The target is an ATP-binding cassette domain-containing protein from Mammaliicoccus, possibly a single domain of it. The binding site combines helix, strand and loop residues, with hydrophobic side chains lying among polar and charged ones.

Target sequence: MIKLVNVSKEHQRNQLLNNINLEIERGKVYGFKGRNGSGKTMLLRAILGLIKVDGQVIINDKALKFGAKYPLKVGVFIEKPSIITEFTALKNLKLVAALKGITDINVMTKYLVELGLDYKDKRKVRKYSLGMKQKVGIAQTLMGEPELIVLDEPTNALDRKSIEKLVQILERLKQQGCTILIASHQFEDIESVVDEVVHIEAGALE

The binder is a 113-residue nanobody, which starts as: DVQLQASGGGSVQAGGSLRLSCVASQNSFIKFVMGWYRQVPGSQRERVALIAGSVIDYAGSVEGRFTISRDNAKNSIYLQMNNLKPEDSAVYYCRAIGITDYWGQGTQVTVSS

Predicted structure:
Amino acid sequence: MIKLVNVSKEHQRNQLLNNINLEIERGKVYGFKGRNGSGKTMLLRAILGLIKVDGQVIINDKALKFGAKYPLKVGVFIEKPSIITEFTALKNLKLVAALKGITDINVMTKYLVELGLDYKDKRKVRKYSLGMKQKVGIAQTLMGEPELIVLDEPTNALDRKSIEKLVQILERLKQQGCTILIASHQFEDIESVVDEVVHIEAGALE
Amino acid sequence: DVQLQASGGGSVQAGGSLRLSCVASQNSFIKFVMGWYRQVPGSQRERVALIAGSVIDYAGSVEGRFTISRDNAKNSIYLQMNNLKPEDSAVYYCRAIGITDYWGQGTQVTVSS
């Protein structure tokens, strides 16, 4: 599905990624393990074509050109949830659904409800706790069961019960054939769903 | 990273029109909620208009006067501003909301009475 060939990234003499070679197989869960600052987020950005890199990112046997349309249907959650805080959770879901061509409210709201939030809550997301905002961001990411799901630190601000629900959801999505990339510095939270572990230290694979 | 270039600002008399443009540096912008915000000195940025596919949202203060549109082939969104009022004077920013949150540099709109 995805292949990185000698992928490197340097910024102001800092080697952010150093000669990465990696192959992502369709329908598997890849866990990216490493400390904060190890290069996990930068590697995910490289896979998604969000940064310019040396080497090649190959998707379905075609080299990804920086700036070109991404060839996979993706759900992405990197760093912080990209939510519009002056809107309700439902309005945020409706905007994302419009980008994905989804019109069924049950499809729009499925993962928000599974994560324990009420999509009919009339409060603006600005009033939500960090954990509630995280759940909105995750629900947006998983909407429509995209073929590639990328989650950067998805368990941040979640309590144990919510982490367990997320893991159960990800297991189901794997069984449905979704390809899932998860970066976490608290790897034990997601370890049970991971098929392949990718160790990253100082911008390189171990 | 995605870069957003806003243009089309300028000076106009009240009742006039301007058209703002925002060009994204990457073709992936179709996966973003795109929009326009504006800011007067000393105030917070306020939402003007958002577009996501066929779904469009306007602030009440501009509804009926402003039209947001999108041209995916040119990686661009536009804001057609008609019947401009002095209170529309602000720096206008384009924003892309999706994978992460991107802002363009502002373009000044000045409406004289």

Numbering runs sequentially along each chain and follows no antibody scheme. All structures and outcomes here come from computational prediction, with nothing measured in a lab.

At the start, the binder's CDR1 meets target Phe66 and Gly67, its CDR2 covers target Phe87, Lys91, Leu95, Ala98 and Leu99, and its CDR3 reaches target Leu50, Val76, Ser82 and Ile84. Each mutant is made from, and compared with, the best binder so far, called the incumbent.

## Position 99

How should p.Ile99Arg be categorised: predicted to enhance affinity, reduce it or leave it alone? It is predicted to reduce it. In CDR3, isoleucine rests against target Leu50 and Val76, whereas arginine keeps only Val76. A charged side chain probably suits this greasy patch poorly.

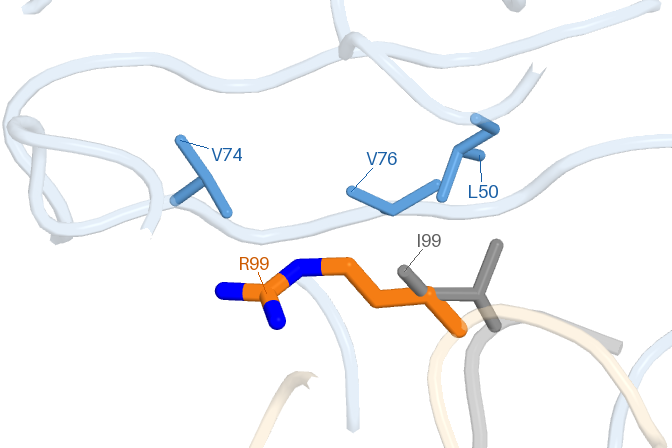
The p.Ile99Arg mutation, with the old side chain gray, the new one orange, and target Leu50, Val74 and Val76 blue. Here and below, any dashes link polar atoms that lie close in one sampled model; the text goes by what most predictions agree on, which may be fewer bonds.

## Position 31

Is p.Lys31Tyr predicted to bind more strongly than the incumbent? No, the two are about equivalent. This CDR1 lysine only grazes target Leu99, and tyrosine only grazes target Lys69 and Leu99. CDR2 gains contacts with target Ile84 and Leu95, without evident benefit.

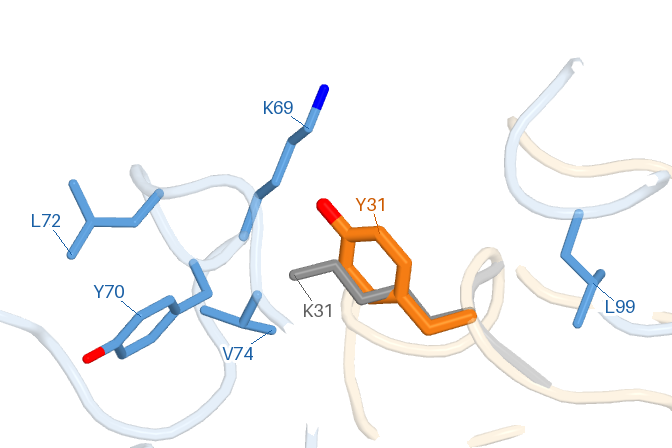
The p.Lys31Tyr mutation with target Lys69, Tyr70 and Leu99.

## Positions 98 and 101

Is the nanobody expected to bind better with p.Gly98Glu/p.Asp101Thr? No, worse, so the starting design stays. In CDR3, glutamate preserves glycine's backbone hydrogen bond to target Ser82, while threonine loses aspartate's faint contact with that serine. These small differences do not explain the decline, and neither mutation can be singled out.

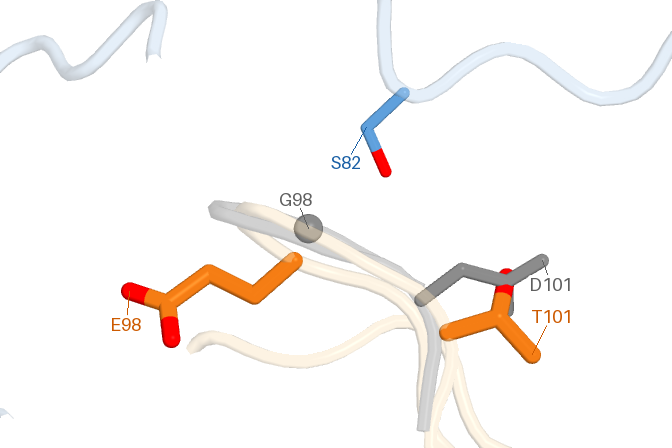
The p.Gly98Glu/p.Asp101Thr mutations with target Ser82.

## Position 100

Does p.Thr100Gly weaken predicted binding? No, it strengthens it, and this mutant becomes the incumbent. The CDR3 threonine merely brushes target Arg45 and Ser82, but glycine makes a backbone hydrogen bond to Ser82. Having no side chain, glycine can adopt backbone angles that threonine disfavors, which may let the loop reach this partner.

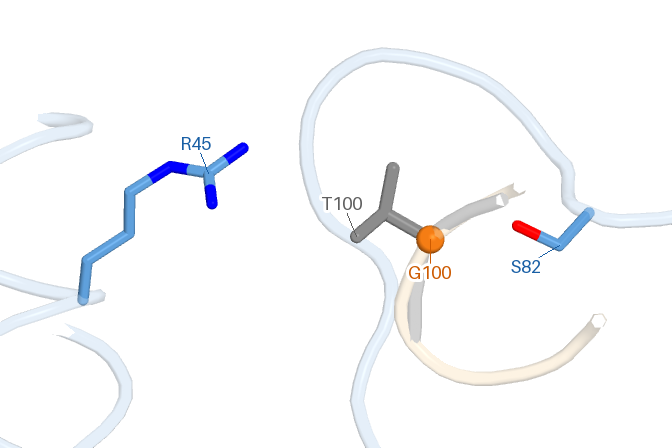
The p.Thr100Gly mutation with target Arg45 and Ser82.

## Position 102

Does p.Tyr102Thr hold onto the target as well as before in the model? Yes, about as well, and the incumbent stays. Tyrosine, at the end of CDR3, skims target Arg45, while threonine has no stable contact. The ring seems to contribute little.

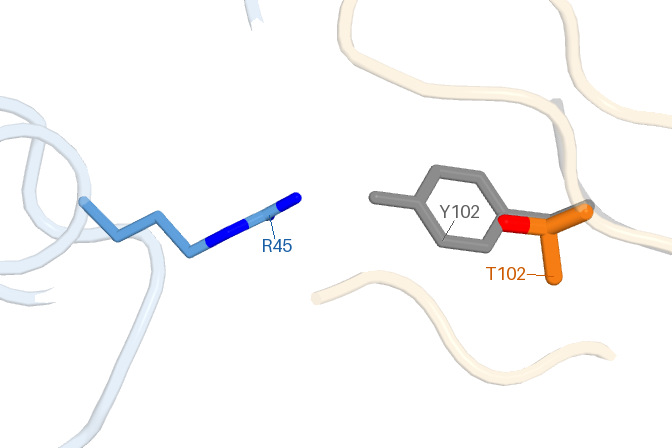
The p.Tyr102Thr mutation with target Arg45.

## Position 31

True or false: p.Lys31Met changes predicted binding very little? True, and it is not kept. Methionine trades lysine's glancing contact with target Leu99 for packing against target Val74. Binder Gln26 and Asn27 settle against target Gly67, but binder Tyr37 loses a hydrogen bond to target Glu86, so gains and losses may cancel.

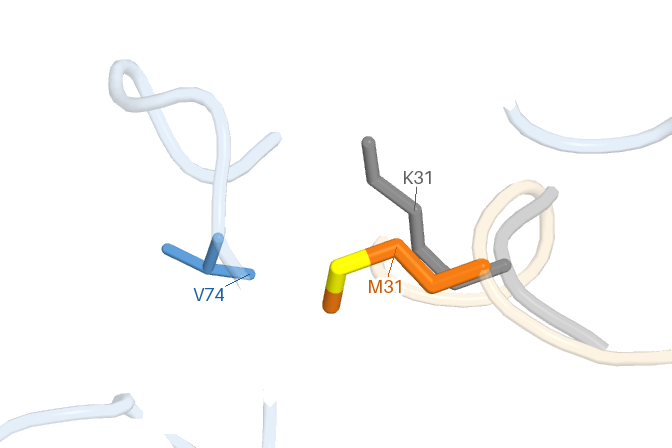
The p.Lys31Met mutation with target Val74.

## Positions 33 and 52

Is p.Val33Gln/p.Ala52Ile computed to be affinity-enhancing, affinity-reducing or affinity-neutral? Strongly affinity-reducing. In the incumbent, Val33 of CDR1 lies against target Leu95, and Ala52 of CDR2 against target Leu95 and Leu99. The mutant cannot be placed reliably on the target, so its contacts are unknown. Added polarity or bulk beside these leucines could be responsible.

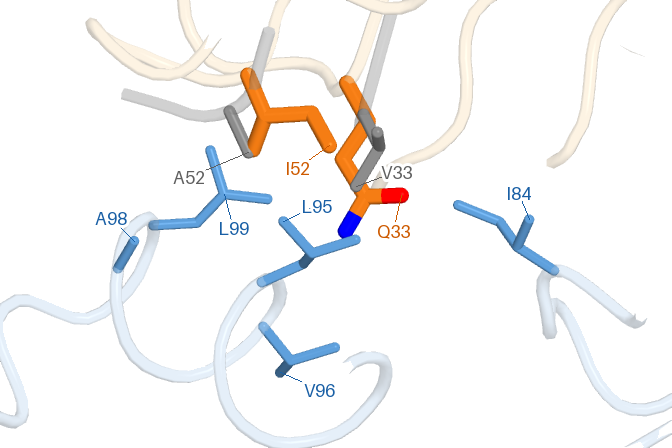
The p.Val33Gln/p.Ala52Ile mutations with target Ile84, Leu95 and Leu99.

## Position 52

Is p.Ala52Tyr a stronger predicted binder than the incumbent? No, a far weaker one. Tyrosine retains target Leu95 but loses Leu99, and binder Val55 comes away from target Ala98. The ring probably needs more room than alanine's methyl group leaves, displacing part of CDR2.

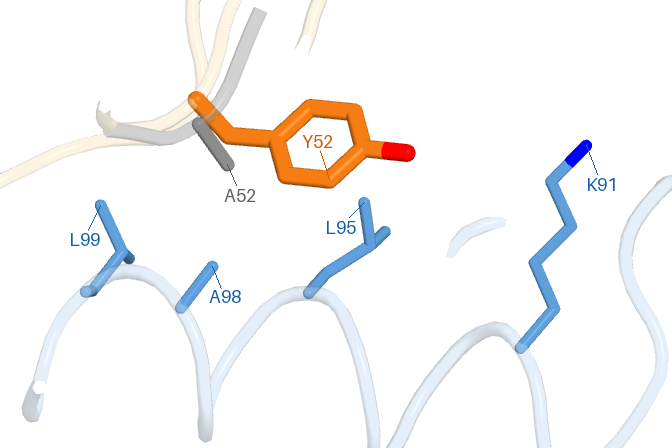
The p.Ala52Tyr mutation with target Leu95, Ala98 and Leu99.

## Positions 31 and 52

Does the modelled nanobody bind better with p.Lys31Val/p.Ala52Trp? No, worse. Valine gives up lysine's light touch on target Leu99. Tryptophan keeps target Leu95 and Leu99 and adds Phe87, while CDR1 gains contacts with target Leu50, Tyr70 and Leu99. Yet binder Val55 again loses target Ala98. More contacts need not mean a better fit: crowding at position 52 is plausible, though the pair does not isolate it.

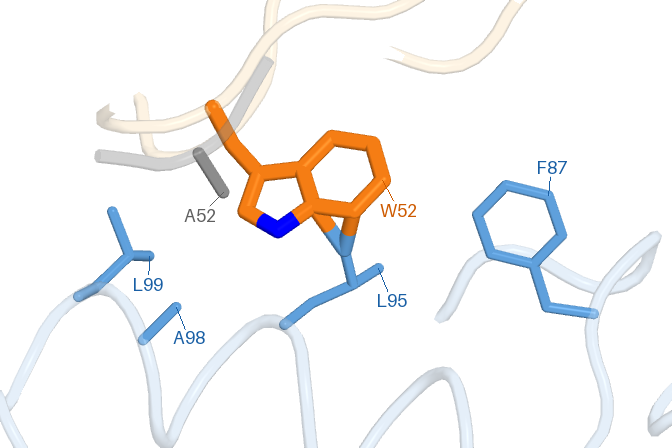
The p.Ala52Trp mutation with target Phe87, Leu95, Ala98 and Leu99.

## Positions 55 and 57

Does p.Val55Trp/p.Asp57Glu make a weaker binder in the prediction? Yes, weaker. In CDR2, tryptophan lies on target Leu95 where valine lay on Ala98, and binder Ala52 loses that leucine. Glutamate keeps aspartate's salt bridge to target Lys91 but not its packing against target Phe87 and Lys91. Either enlargement might disturb a close fit.

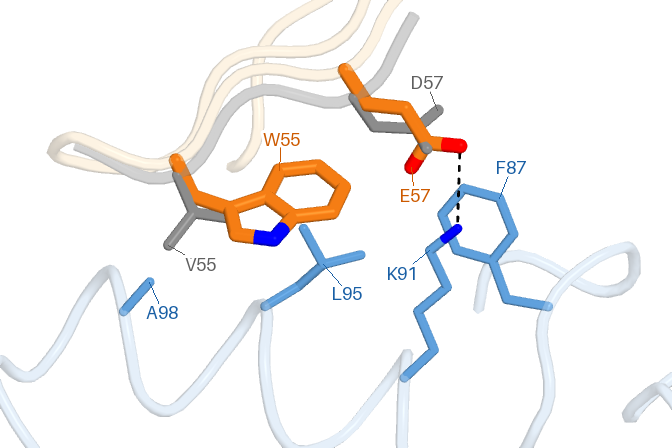
The p.Val55Trp/p.Asp57Glu mutations with target Phe87, Lys91, Leu95 and Ala98.

## Position 98

Is p.Gly98Asn expected to hold onto the target as well as before? Yes, and even better, so it joins p.Thr100Gly in the incumbent. Asparagine keeps the backbone hydrogen bond to target Ser82 and adds packing against target Leu99, while binder Ile97 picks up target Ile83. The modest, uncharged side chain appears to fill space that glycine leaves empty.

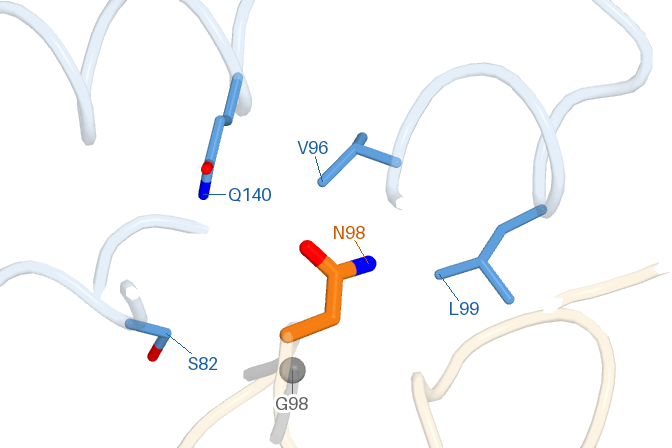
The p.Gly98Asn mutation with target Ser82, Val96, Leu99 and Gln140.

## Positions 27 and 52

True or false: p.Asn27Phe/p.Ala52Ile makes little difference to predicted binding? False; it deteriorates sharply. In CDR1, asparagine shares a backbone-to-backbone hydrogen bond with target Gly67, which phenylalanine hardly reaches. Isoleucine, like alanine, meets target Leu95 and Leu99, but the nanobody shifts: its Val33 loses both leucines and its Ile97 loses target Ile83. Either mutation could drive the movement.

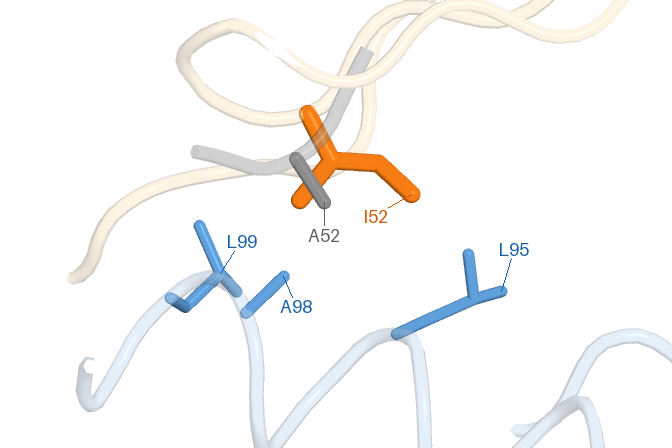
The p.Ala52Ile mutation with target Leu95, Ala98 and Leu99.

## Position 27

Does p.Asn27Asp count as enhancing, reducing or neutral for predicted affinity? Neutral, and asparagine stays. Aspartate loses the backbone hydrogen bond to target Gly67 and makes only marginal contact with target Gly67 and Lys69. The contacts do not show why that loss costs so little.

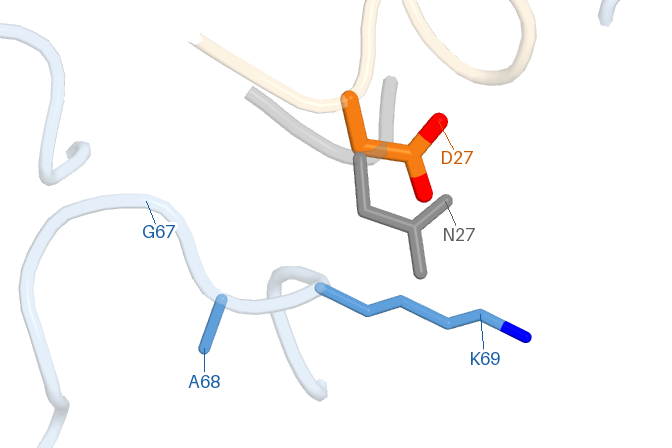
The p.Asn27Asp mutation with target Gly67, Ala68 and Lys69.

## Position 31

Is p.Lys31Leu computed to be a stronger binder than the incumbent? No, roughly equivalent, so it is set aside. Lysine by now leans on target Tyr70, and leucine leans on target Val74 instead. As with methionine, reaching that valine brings no clear advantage.

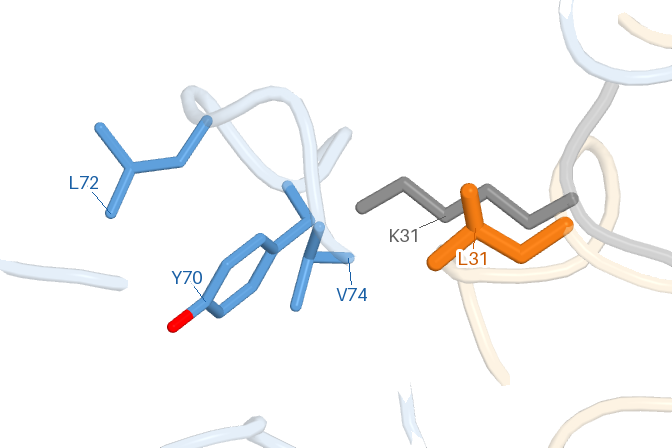
The p.Lys31Leu mutation with target Tyr70, Leu72 and Val74.

## Positions 28 and 32

Is predicted binding better with p.Ser28Leu/p.Phe32Gln? Yes, better, and both CDR1 mutations enter the incumbent. Serine has no lasting contact, whereas leucine nestles against target Leu48, Leu50 and Tyr70. Position 32 only brushes target Leu99, before and after. Binder Asp1 also gains a salt bridge to target Lys9 and a hydrogen bond to the backbone of target Lys52, and binder Val2 meets target Leu50. Covering hydrophobic surface with leucine is a likely reason, but neither mutation is tested alone.

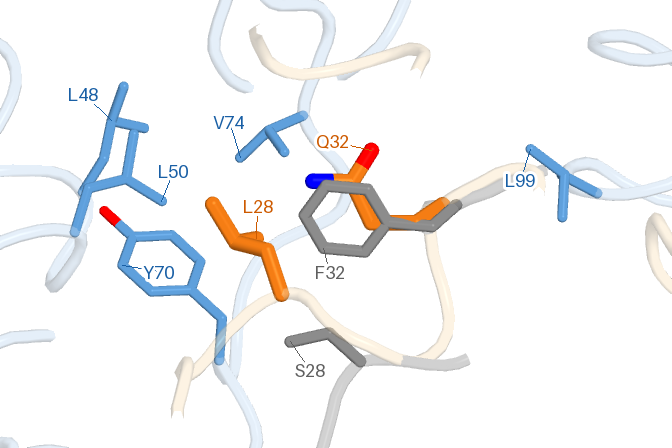
The p.Ser28Leu/p.Phe32Gln mutations with target Leu48, Leu50, Tyr70 and Leu99.

## Positions 30 and 95

Is p.Ile30Leu/p.Arg95Asp expected to weaken the binder? Yes, greatly. Its Ile30 in CDR1 grazes target Leu99, and its Arg95 in CDR3 grazes target Ile83 and Ile84; neither replacement keeps a stable contact. Binder Leu50 gains target Ile84, but binder Asp1 loses its bond to target Lys52, and binder Asn27 loses target Gly49 and a hydrogen bond to the backbone of target Lys65. The damage may be indirect, perhaps through the charge reversal altering loop shape.

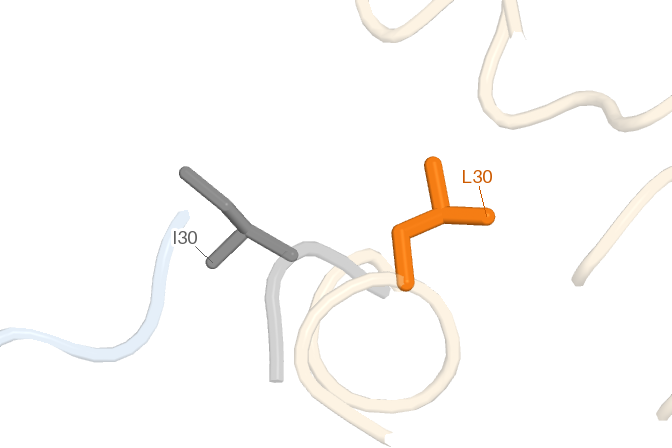
The p.Ile30Leu mutation, with no target residue near enough to draw.

## Position 52

Does p.Ala52Ile alone hold on as well as the incumbent in the model? No, far less well. Isoleucine keeps alanine's contacts with target Leu95 and Leu99, yet binder Asn27 loses target Tyr70 and its hydrogen bonds to the backbone of target Lys65 and Ala68. Extra bulk in CDR2 seems to unsettle CDR1.

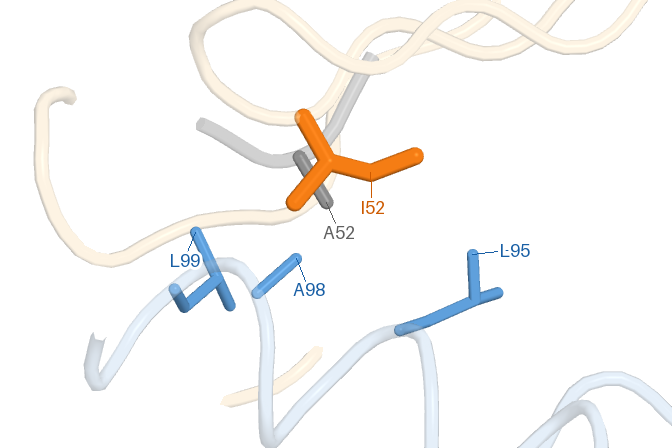
The p.Ala52Ile mutation with target Leu95, Ala98 and Leu99.

## What the target wants

The best design carries p.Ser28Leu/p.Phe32Gln/p.Gly98Asn/p.Thr100Gly. It is predicted to bind far better than the start, with a confidently modelled interface.

Its sequence is: DVQLQASGGGSVQAGGSLRLSCVASQNLFIKQVMGWYRQVPGSQRERVALIAGSVIDYAGSVEGRFTISRDNAKNSIYLQMNNLKPEDSAVYYCRAINIGDYWGQGTQVTVSS

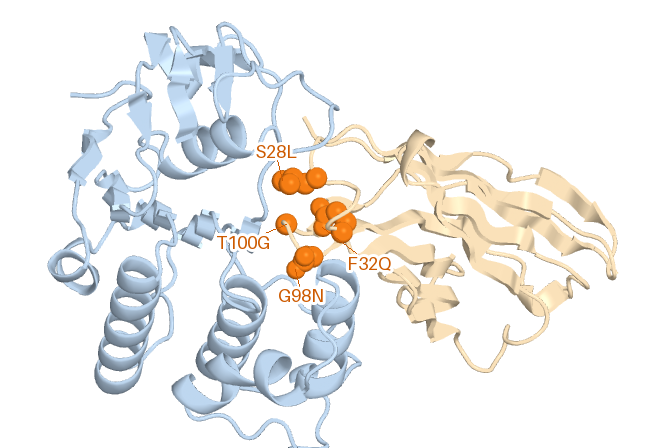
The final complex, with the target pale blue, the binder pale orange and the mutated side chains as orange spheres.

In the binder's CDR3, the predictions favor hydrophobic Ile97 against target Ile83 and Ile84, and Ile99 against target Leu50 and Val76. Alongside these, they favor asparagine at 98, reaching target Leu99, and glycine at 100, whose backbone bonds to target Ser82.

In CDR1, they favor leucine at 28, introduced together with glutamine at 32, against target Leu48, Leu50 and Tyr70. Binder Asn27 bonds to the backbone of the target loop around Gly67, although aspartate does about as well in an earlier incumbent. Nearby, binder Asp1 pairs with target Lys9, and binder Val2 lies on target Leu50.

In and beside CDR2, they favor keeping the original fit: small Ala52 against target Leu95 and Leu99, compact Val55 on target Ala98, and salt bridges from binder Asp57 to target Lys91 and from binder Arg47, never mutated, to target Glu86.

Above all, the predictions argue against enlarging binder position 52, since every mutant that does so fares worse. They also disfavor arginine at 99 and the pairs p.Gly98Glu/p.Asp101Thr, p.Val55Trp/p.Asp57Glu and p.Ile30Leu/p.Arg95Asp. The single mutations tried at 31 and 102 make little predicted difference.